# Side-chain swaps in a minibinder against a methionine-rich site

A tryptophan with several methionines for neighbours marks the site studied here, on a bacterial protein annotated as "RNA signal recognition particle 4.5S RNA". The binder is a helical miniprotein of 69 residues. All structures and binding changes are computed, not measured in the lab.

Target sequence: MEITMPYYSGFLCAVPTKNKDAYIASARKAWPIFEEYGCIGTVETWGVDVPDGKLTSFPLATKKTEDETVVFSWMVWPDKTTCDDAWGRMMEDPRMAEMMDMPFDGKRMMWGGFEPIFTAGSAS

Starting binder: KKKLKKMLKKLEKNIYFSPFLYYFEREFIRKKGGGGMSKEEARKRFKRVLKLYFPNASDEEIEELIDLL

Backbone model:
């Protein structure tokens, strides 16, 4: 019997506001590849009501300009091992090489892996 | 020179490359202690990856790019 805990990849970046449709297209293109490598879900969210903050904030963390929108995203994996293995193997997948031209500056993207420490409710 | 700078900037802007490199290095480091991939094998694997990303680059250009990374 296998016991698995969900594992999350989290992403935060600033996307030129004019490139929203290109960003969505990029995400649609990427999803089947991540799904093939074992990812069980993804959510891309577009910043709508995001405070500027003073000490810290999503805009400050991403170094967002006025012409950009914060994107807060995550992927759900069945476990950490699947996530780690997928990232390591996907680097060699030719389909990932075809996604070199991104509609935003990936250099400012921050990301990481996260274990759930509390979950409640359900999402559709 | 100019071509190498352009190649490097393209990789640095690719949102997937940073996680790829992170996990690749962890595999290399994790296995180094007793049964991991040799430096030579890691470089060969990485060279194969970069050739996928830059299919028109020469072997020498790929080797120089690896040295910059």
């Amino acid at each position: 019997m296998e016991i698995t805990m969900p594992y999350y990849s989290g992403f935060l970046c600033a996307v030129p506001t004019k490139n929203k449709d290109a960003y969505i297209a990029s995400a649609r293109k990427a999803w089947p590849i991540f799904e093939e490598y074992g990812c069980i879900g993804t959510v891309e969210t577009w910043g709508v009501d995001v405070p500027d903050g003073k000490l810290t904030s999503f805009p400050l963390a991403t170094k967002k300009t006025e012409d950009e929108t914060v994107v807060f995203s995550w992927m759900v994996w069945p476990d950490k091992t699947t996530c780690d293995d997928a990232w390591g193997r996907m680097m060699e997948d030719p389909r990932m090489a075809e996604m070199m031209d991104m509609p935003f500056d990936g250099k400012r993207m921050m990301w990481g892996g996260f274990e759930p420490i509390f979950t409640a409710g359900s999402a559709s | 020179k100019k071509k190498l700078k352009k190649m490097l900037k393209k990789l640095e802007k690719n949102i997937y490359f940073s996680p790829f490199l992170y996990y690749f290095e962890r595999e290399f480091i994790r296995k180094k202690g007793g049964g991991g991939m040799s430096k030579e094998e890691a470089r060969k694997r990485f060279k194969r990856v970069l050739k996928l990303y830059f299919p028109n680059a020469s072997d020498e250009e790929i080797e120089e790019l690896i040295d910059l990374l």

The binder's second helix lies across that tryptophan, target Trp87, with its first and third helices on the flanks. Each variant is built from and compared with the working design, the best one so far.

## 1. Lys10Arg, Lys13Pro, Phe20Ile

As far as predicted binding goes, these swaps are detrimental. Originally, Lys10 pairs with target Asp101, Lys13 bonds backbone to backbone with target Gly106, and Phe20 rests among target Trp87, Met90, Met91 and Met96. The variant cannot be placed reliably, so the cause is unresolved.

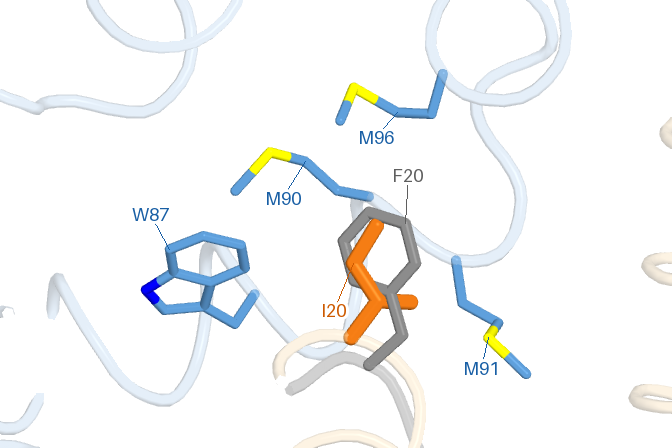
Phe20Ile, with the old side chain gray, the new one orange, and target Trp87, Met90, Met91 and Met96 blue. Each close-up shows one of several predicted models, with close polar atoms joined by dashes; some don't hold up in repeat predictions, and the text doesn't count them.

## 2. Ser18Ala, Tyr23Val, Leu52Glu

Modelling these swaps suggests poorer binding. They alter a hydrogen-bond partner of target Trp111, a ring lying on target Trp87, and a leucine beside target Glu92. Lost packing or charge repulsion could contribute, but the new binding geometry is too uncertain to tell.

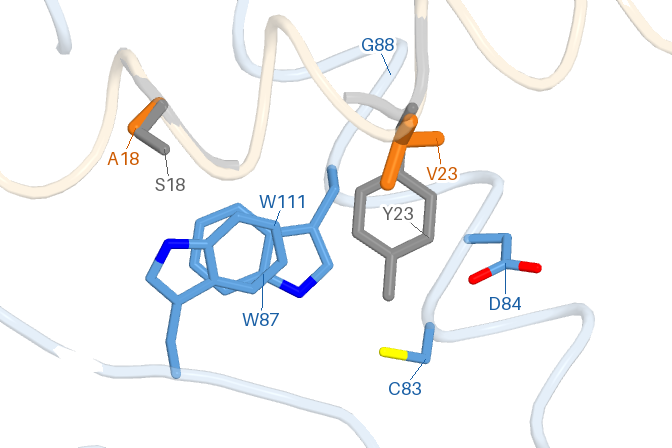
Tyr23Val and Ser18Ala near target Asp84, Trp87 and Trp111.

## 3. Tyr23Asn, Tyr53Leu, Phe54Trp

Owing to these swaps, the complex is predicted to weaken. Beforehand, Tyr23 covers target Trp87 and Trp111, Tyr53 hydrogen-bonds to the backbone of target Met91, and Phe54 touches target Met100. No dependable arrangement emerges afterwards, and the starting binder remains the working design.

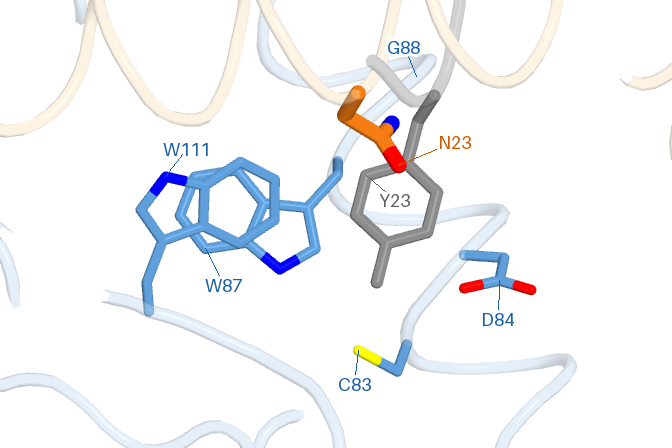
Tyr23Asn beside target Asp84, Trp87 and Trp111.

## 4. Lys13Arg

Once Lys13Arg is introduced, the binder is predicted to bind more tightly. This first-helix position keeps its backbone bond to target Gly106, so its own contacts do not explain the gain. Elsewhere, Tyr16 and Phe17 reach target Met91, while Phe20 trades target Trp87, Met90 and Met96 for Gly88. The swap is kept.

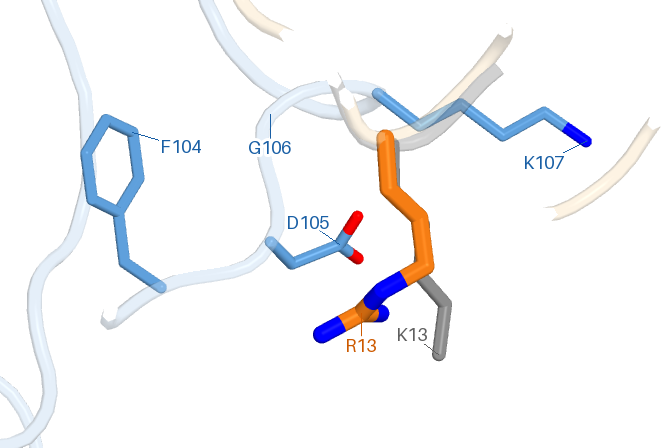
Lys13Arg along target Phe104, Asp105, Gly106 and Lys107.

## 5. Lys10Arg, Pro19Val, Leu21His

For predicted binding, this set is beneficial. Lys10 by now only touches target Met100, and Arg10 restores the salt bridge to target Asp101. Val19 meets target Trp87 and Trp111 as proline did, and may steady the second helix by supplying a backbone NH. Neither residue at position 21 makes lasting contact. All three carry forward, with the credit undivided.

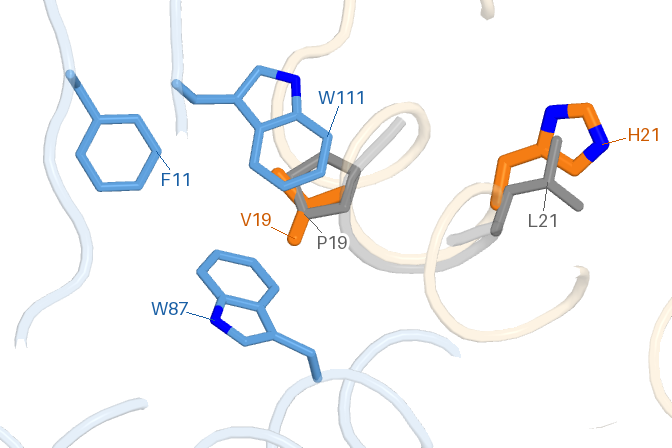
Pro19Val and Leu21His, with target Phe11, Trp87 and Trp111.

## 6. Tyr16Gln, Phe17Tyr

The calculation suggests much poorer binding for this pair. Tyr16, in the second helix, fills a pocket of target Phe34, Trp87, Met96, Met99 and Met102, whereas glutamine reaches only Met96. Position 17 also lets go of target Met91. Vacating the hydrophobic pocket is a likely cost, though it is not isolated. Both swaps are dropped.

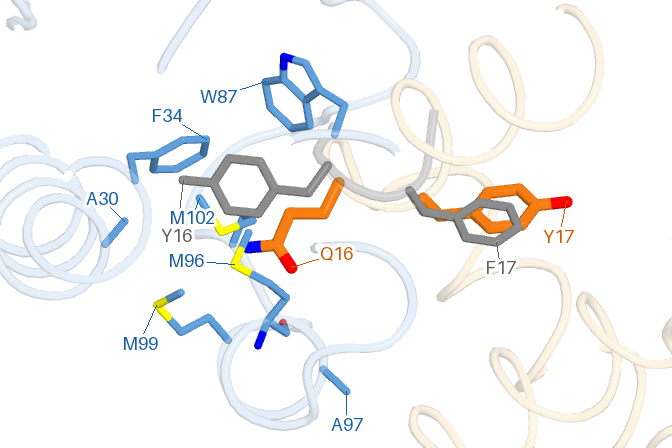
Tyr16Gln and Phe17Tyr, with target Phe34, Trp87, Met96, Met99 and Met102.

## 7. Phe20Met

With Phe20Met, the modelled complex stays about as stable as before. Phenylalanine touches target Gly88 and Met91, while the flexible methionine settles among target Trp87, Met90, Met91 and Met96. Arg13 meanwhile loses its links to target Asp105 and Gly106, perhaps offsetting the added packing. The working design is unchanged.

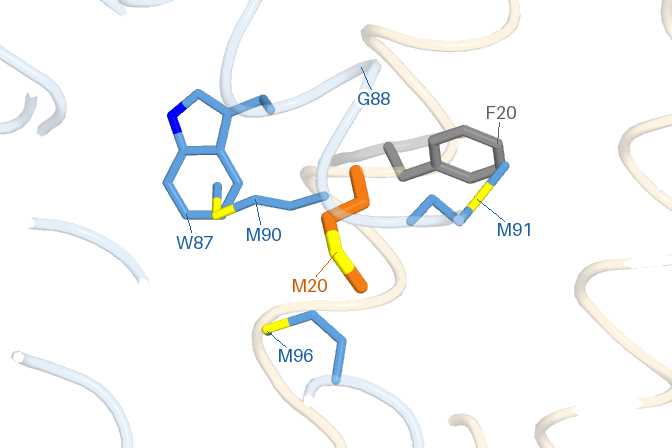
Phe20Met among target Trp87, Gly88, Met90, Met91 and Met96.

## 8. Ser18Arg, Phe20Met

Once these swaps are made, a tighter binder is expected. Ser18 only grazes target Trp111, but the long arginine hydrogen-bonds to the backbone of target Gly106 and Met109 and leans on the latter. Met20 packs as in variant 7, where it is neutral alone, so the gain probably comes from Arg18, possibly with its help. Both are kept.

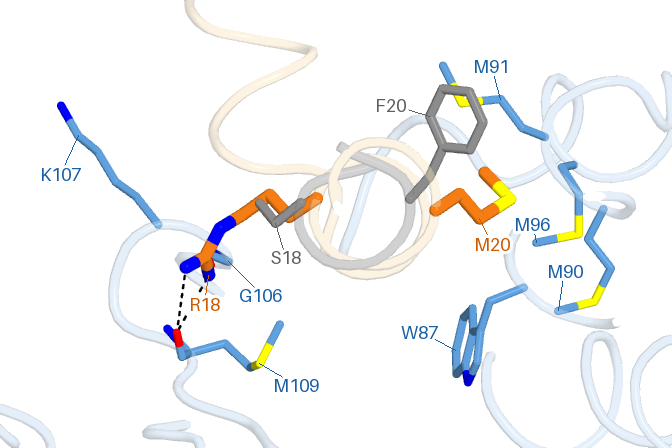
Phe20Met and Ser18Arg, with target Trp87, Met91, Gly106 and Met109.

## 9. Arg10Met, Tyr53Ile

In terms of computed binding, this pair is strongly detrimental. Met10 still touches target Met100 but has no charge to offer target Asp101. In the third helix, Ile53 retains tyrosine's contacts with target Ala97 and Met100. The broken salt bridge and the missing ring may both matter, and neither swap is retained.

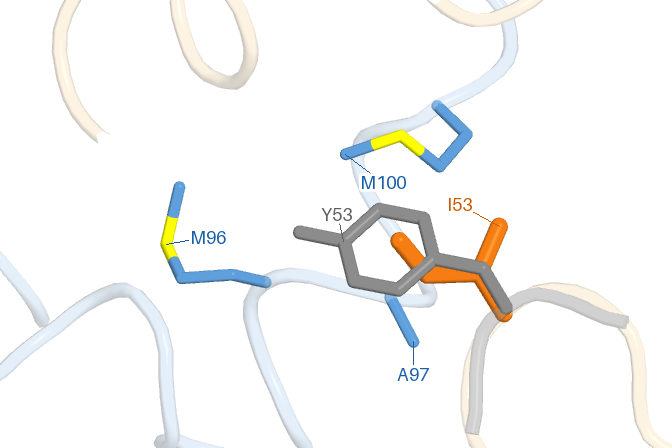
Tyr53Ile beside target Met96, Ala97 and Met100.

## 10. Leu11Glu, Arg13Glu, Arg26Asn

Modelling points to far poorer binding with these swaps. Glu13 bonds to the backbone of target Gly106 but forfeits the salt bridge with target Asp105, and Asn26 forfeits the one with target Asp84. Position 11 loses a marginal contact with target Met100. Removing positive charge near these aspartates plausibly hurts, and the set is discarded.

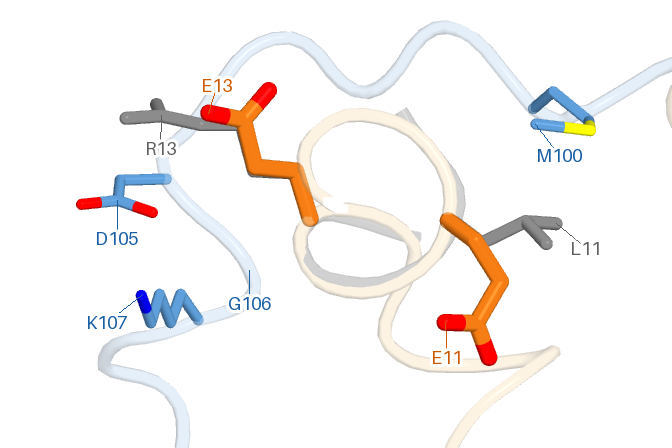
Arg13Glu and Leu11Glu, with target Met100, Asp105, Gly106 and Lys107.

## 11. Tyr16Leu, Arg18Thr, Met20Phe

Owing to these swaps, the predicted complex weakens greatly. Leu16 is hydrophobic but falls short of target Ala30, Phe34 and Met96, all of which tyrosine reaches. Thr18 loses arginine's bonds to the target backbone, while Phe20 keeps methionine's partners. The shorter side chains at 16 and 18 are therefore the likelier causes. None is kept.

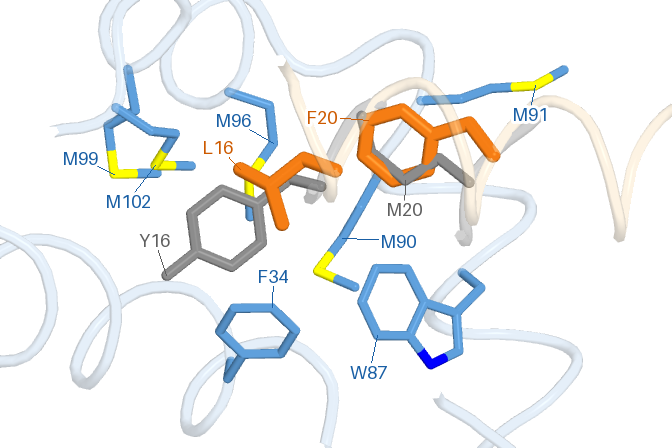
Tyr16Leu and Met20Phe among target Phe34, Trp87, Met91, Met96 and Met102.

## 12. Ile15Gly, Phe46Glu

With these swaps in place, the binder is predicted to hold more tightly. Gly15 gives up most of isoleucine's packing against target Met102, Phe104, Gly106 and Met109, and Glu46 leaves target Met91. Those losses do not explain a gain, although a new backbone bond between Glu12 and target Lys107 suggests the nearby chain fits more closely. Both carry forward.

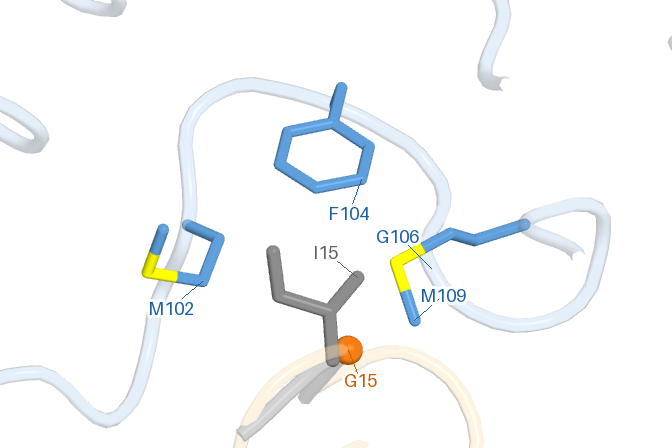
Ile15Gly beside target Met102, Phe104, Gly106 and Met109.

## 13. Arg18Phe, Tyr23Asp, Phe24Ser

As far as modelled binding goes, these second-helix swaps are highly detrimental. Phe18 lies against target Gly106, Lys107 and Trp111 but cannot make arginine's hydrogen bonds. Asp23 loses the packing on target Asp84 and Trp87 and may repel the former, while Ser24 no longer reaches target Met91. The working design stands.

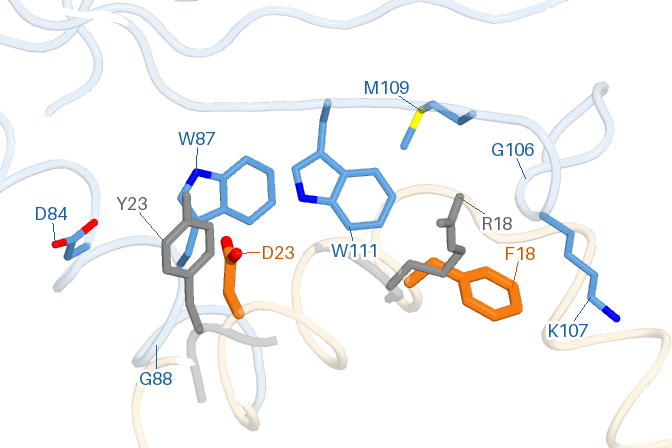
Arg18Phe and Tyr23Asp, with target Asp84, Trp87, Gly106, Met109 and Trp111.

## 14. Tyr53Leu

Evaluating Tyr53Leu gives a prediction of poorer binding. Leucine touches target Ala97 and Met100 just as tyrosine does, so the contacts leave the loss unexplained. Along with variants 3 and 9, this suggests that a branched aliphatic chain is no substitute for tyrosine's ring or hydroxyl. Tyr53 stays.

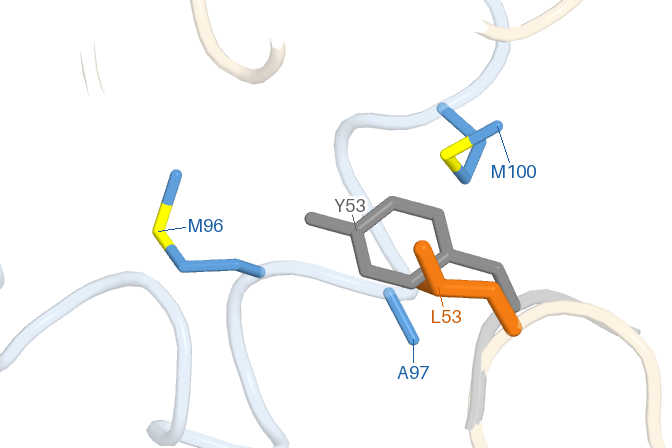
Tyr53Leu beside target Met96, Ala97 and Met100.

## 15. Lys9Asp, Leu11Ala, Asn14Ser

Owing to these swaps, the complex is expected to strengthen. In the loop before the second helix, Ser14 keeps asparagine's bond to the backbone of target Met100 and also nestles against that residue. Ala11 draws back from the same methionine as Phe17 reaches it, so the smaller side chains may allow repacking. Position 9 has no lasting contact either way. All three are kept.

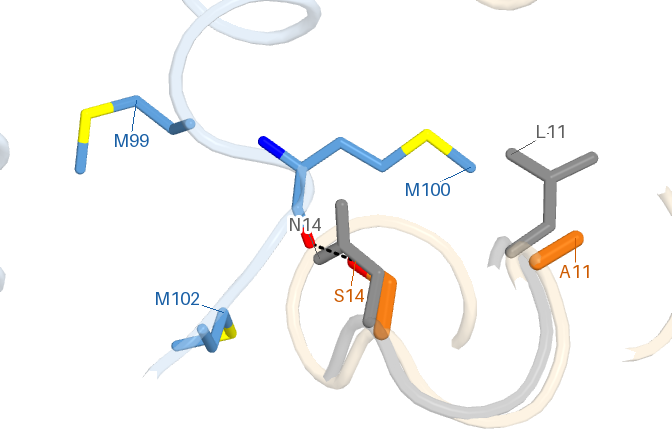
Asn14Ser and Leu11Ala near target Met99, Met100 and Met102.

## 16. Lys5Met, Glu25Arg

Once these swaps are introduced, predicted binding is neither tighter nor weaker. Neither helical position engages the target consistently before or after, which probably explains why their charges can change with little effect. The pair is not adopted.

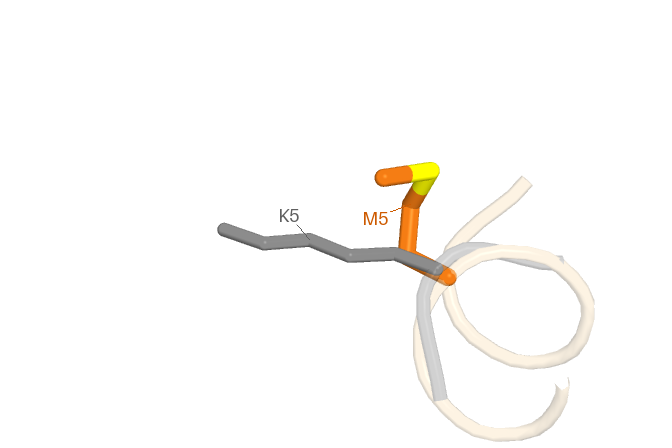
Lys5Met, with no target residue near enough to be drawn.

## 17. Glu27Ile, Arg45Ser

For computed binding, this pair is detrimental. Ile27 removes a negative charge near target Asp84 and Asp85 but scarcely contacts them, and Arg26 loses its salt bridge to target Asp84. Ser45, in the third helix, gives up the bridge to target Glu92. These losses seem to outweigh any relief from repulsion, and both swaps are dropped.

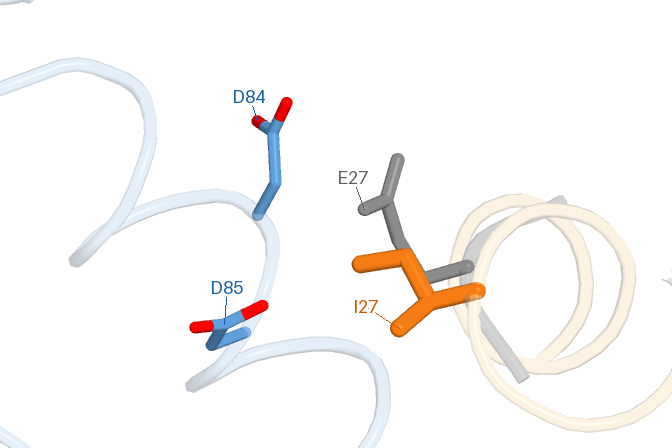
Glu27Ile beside target Asp84 and Asp85.

## What the target wants

Variant 15 is the best overall, with a confidently modelled interface and far better predicted binding than the start. It accumulates the swaps of variants 4, 5, 8, 12 and 15.

Final binder: KKKLKKMLDRAERSGYFRVMHYYFEREFIRKKGGGGMSKEEARKREKRVLKLYFPNASDEEIEELIDLL

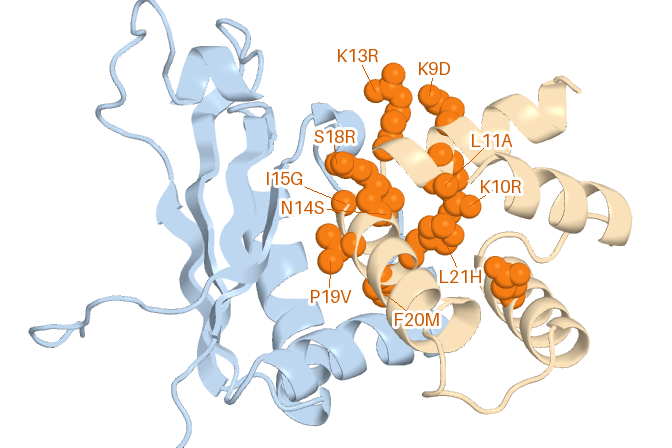
The final complex, with the target pale blue, the binder pale orange, and side chains that differ from the start as orange spheres.

The predictions favor a hydrophobic face on the binder's second helix: a large aromatic at 16 for the pocket around target Phe34 and Trp87, methionine or phenylalanine at 20, and rings at 23 and 24. A long hydrogen-bond donor at 18 suits the backbone of target Gly106 and Met109, and tyrosine is preferred at 53. Around this core, arginines at 10, 13, 26 and 45 pair with target Asp101, Asp105, Asp84 and Glu92, respectively. Small residues fit at 11, 14 and 15.

The predictions disfavor shortening the side chains at 16 or 18, replacing the rings at 23 or 53 with smaller groups, and removing the arginines that face the target's acids. Most of these preferences rest on combined swaps, with arginine over lysine at 13 and tyrosine over leucine at 53 the most directly supported.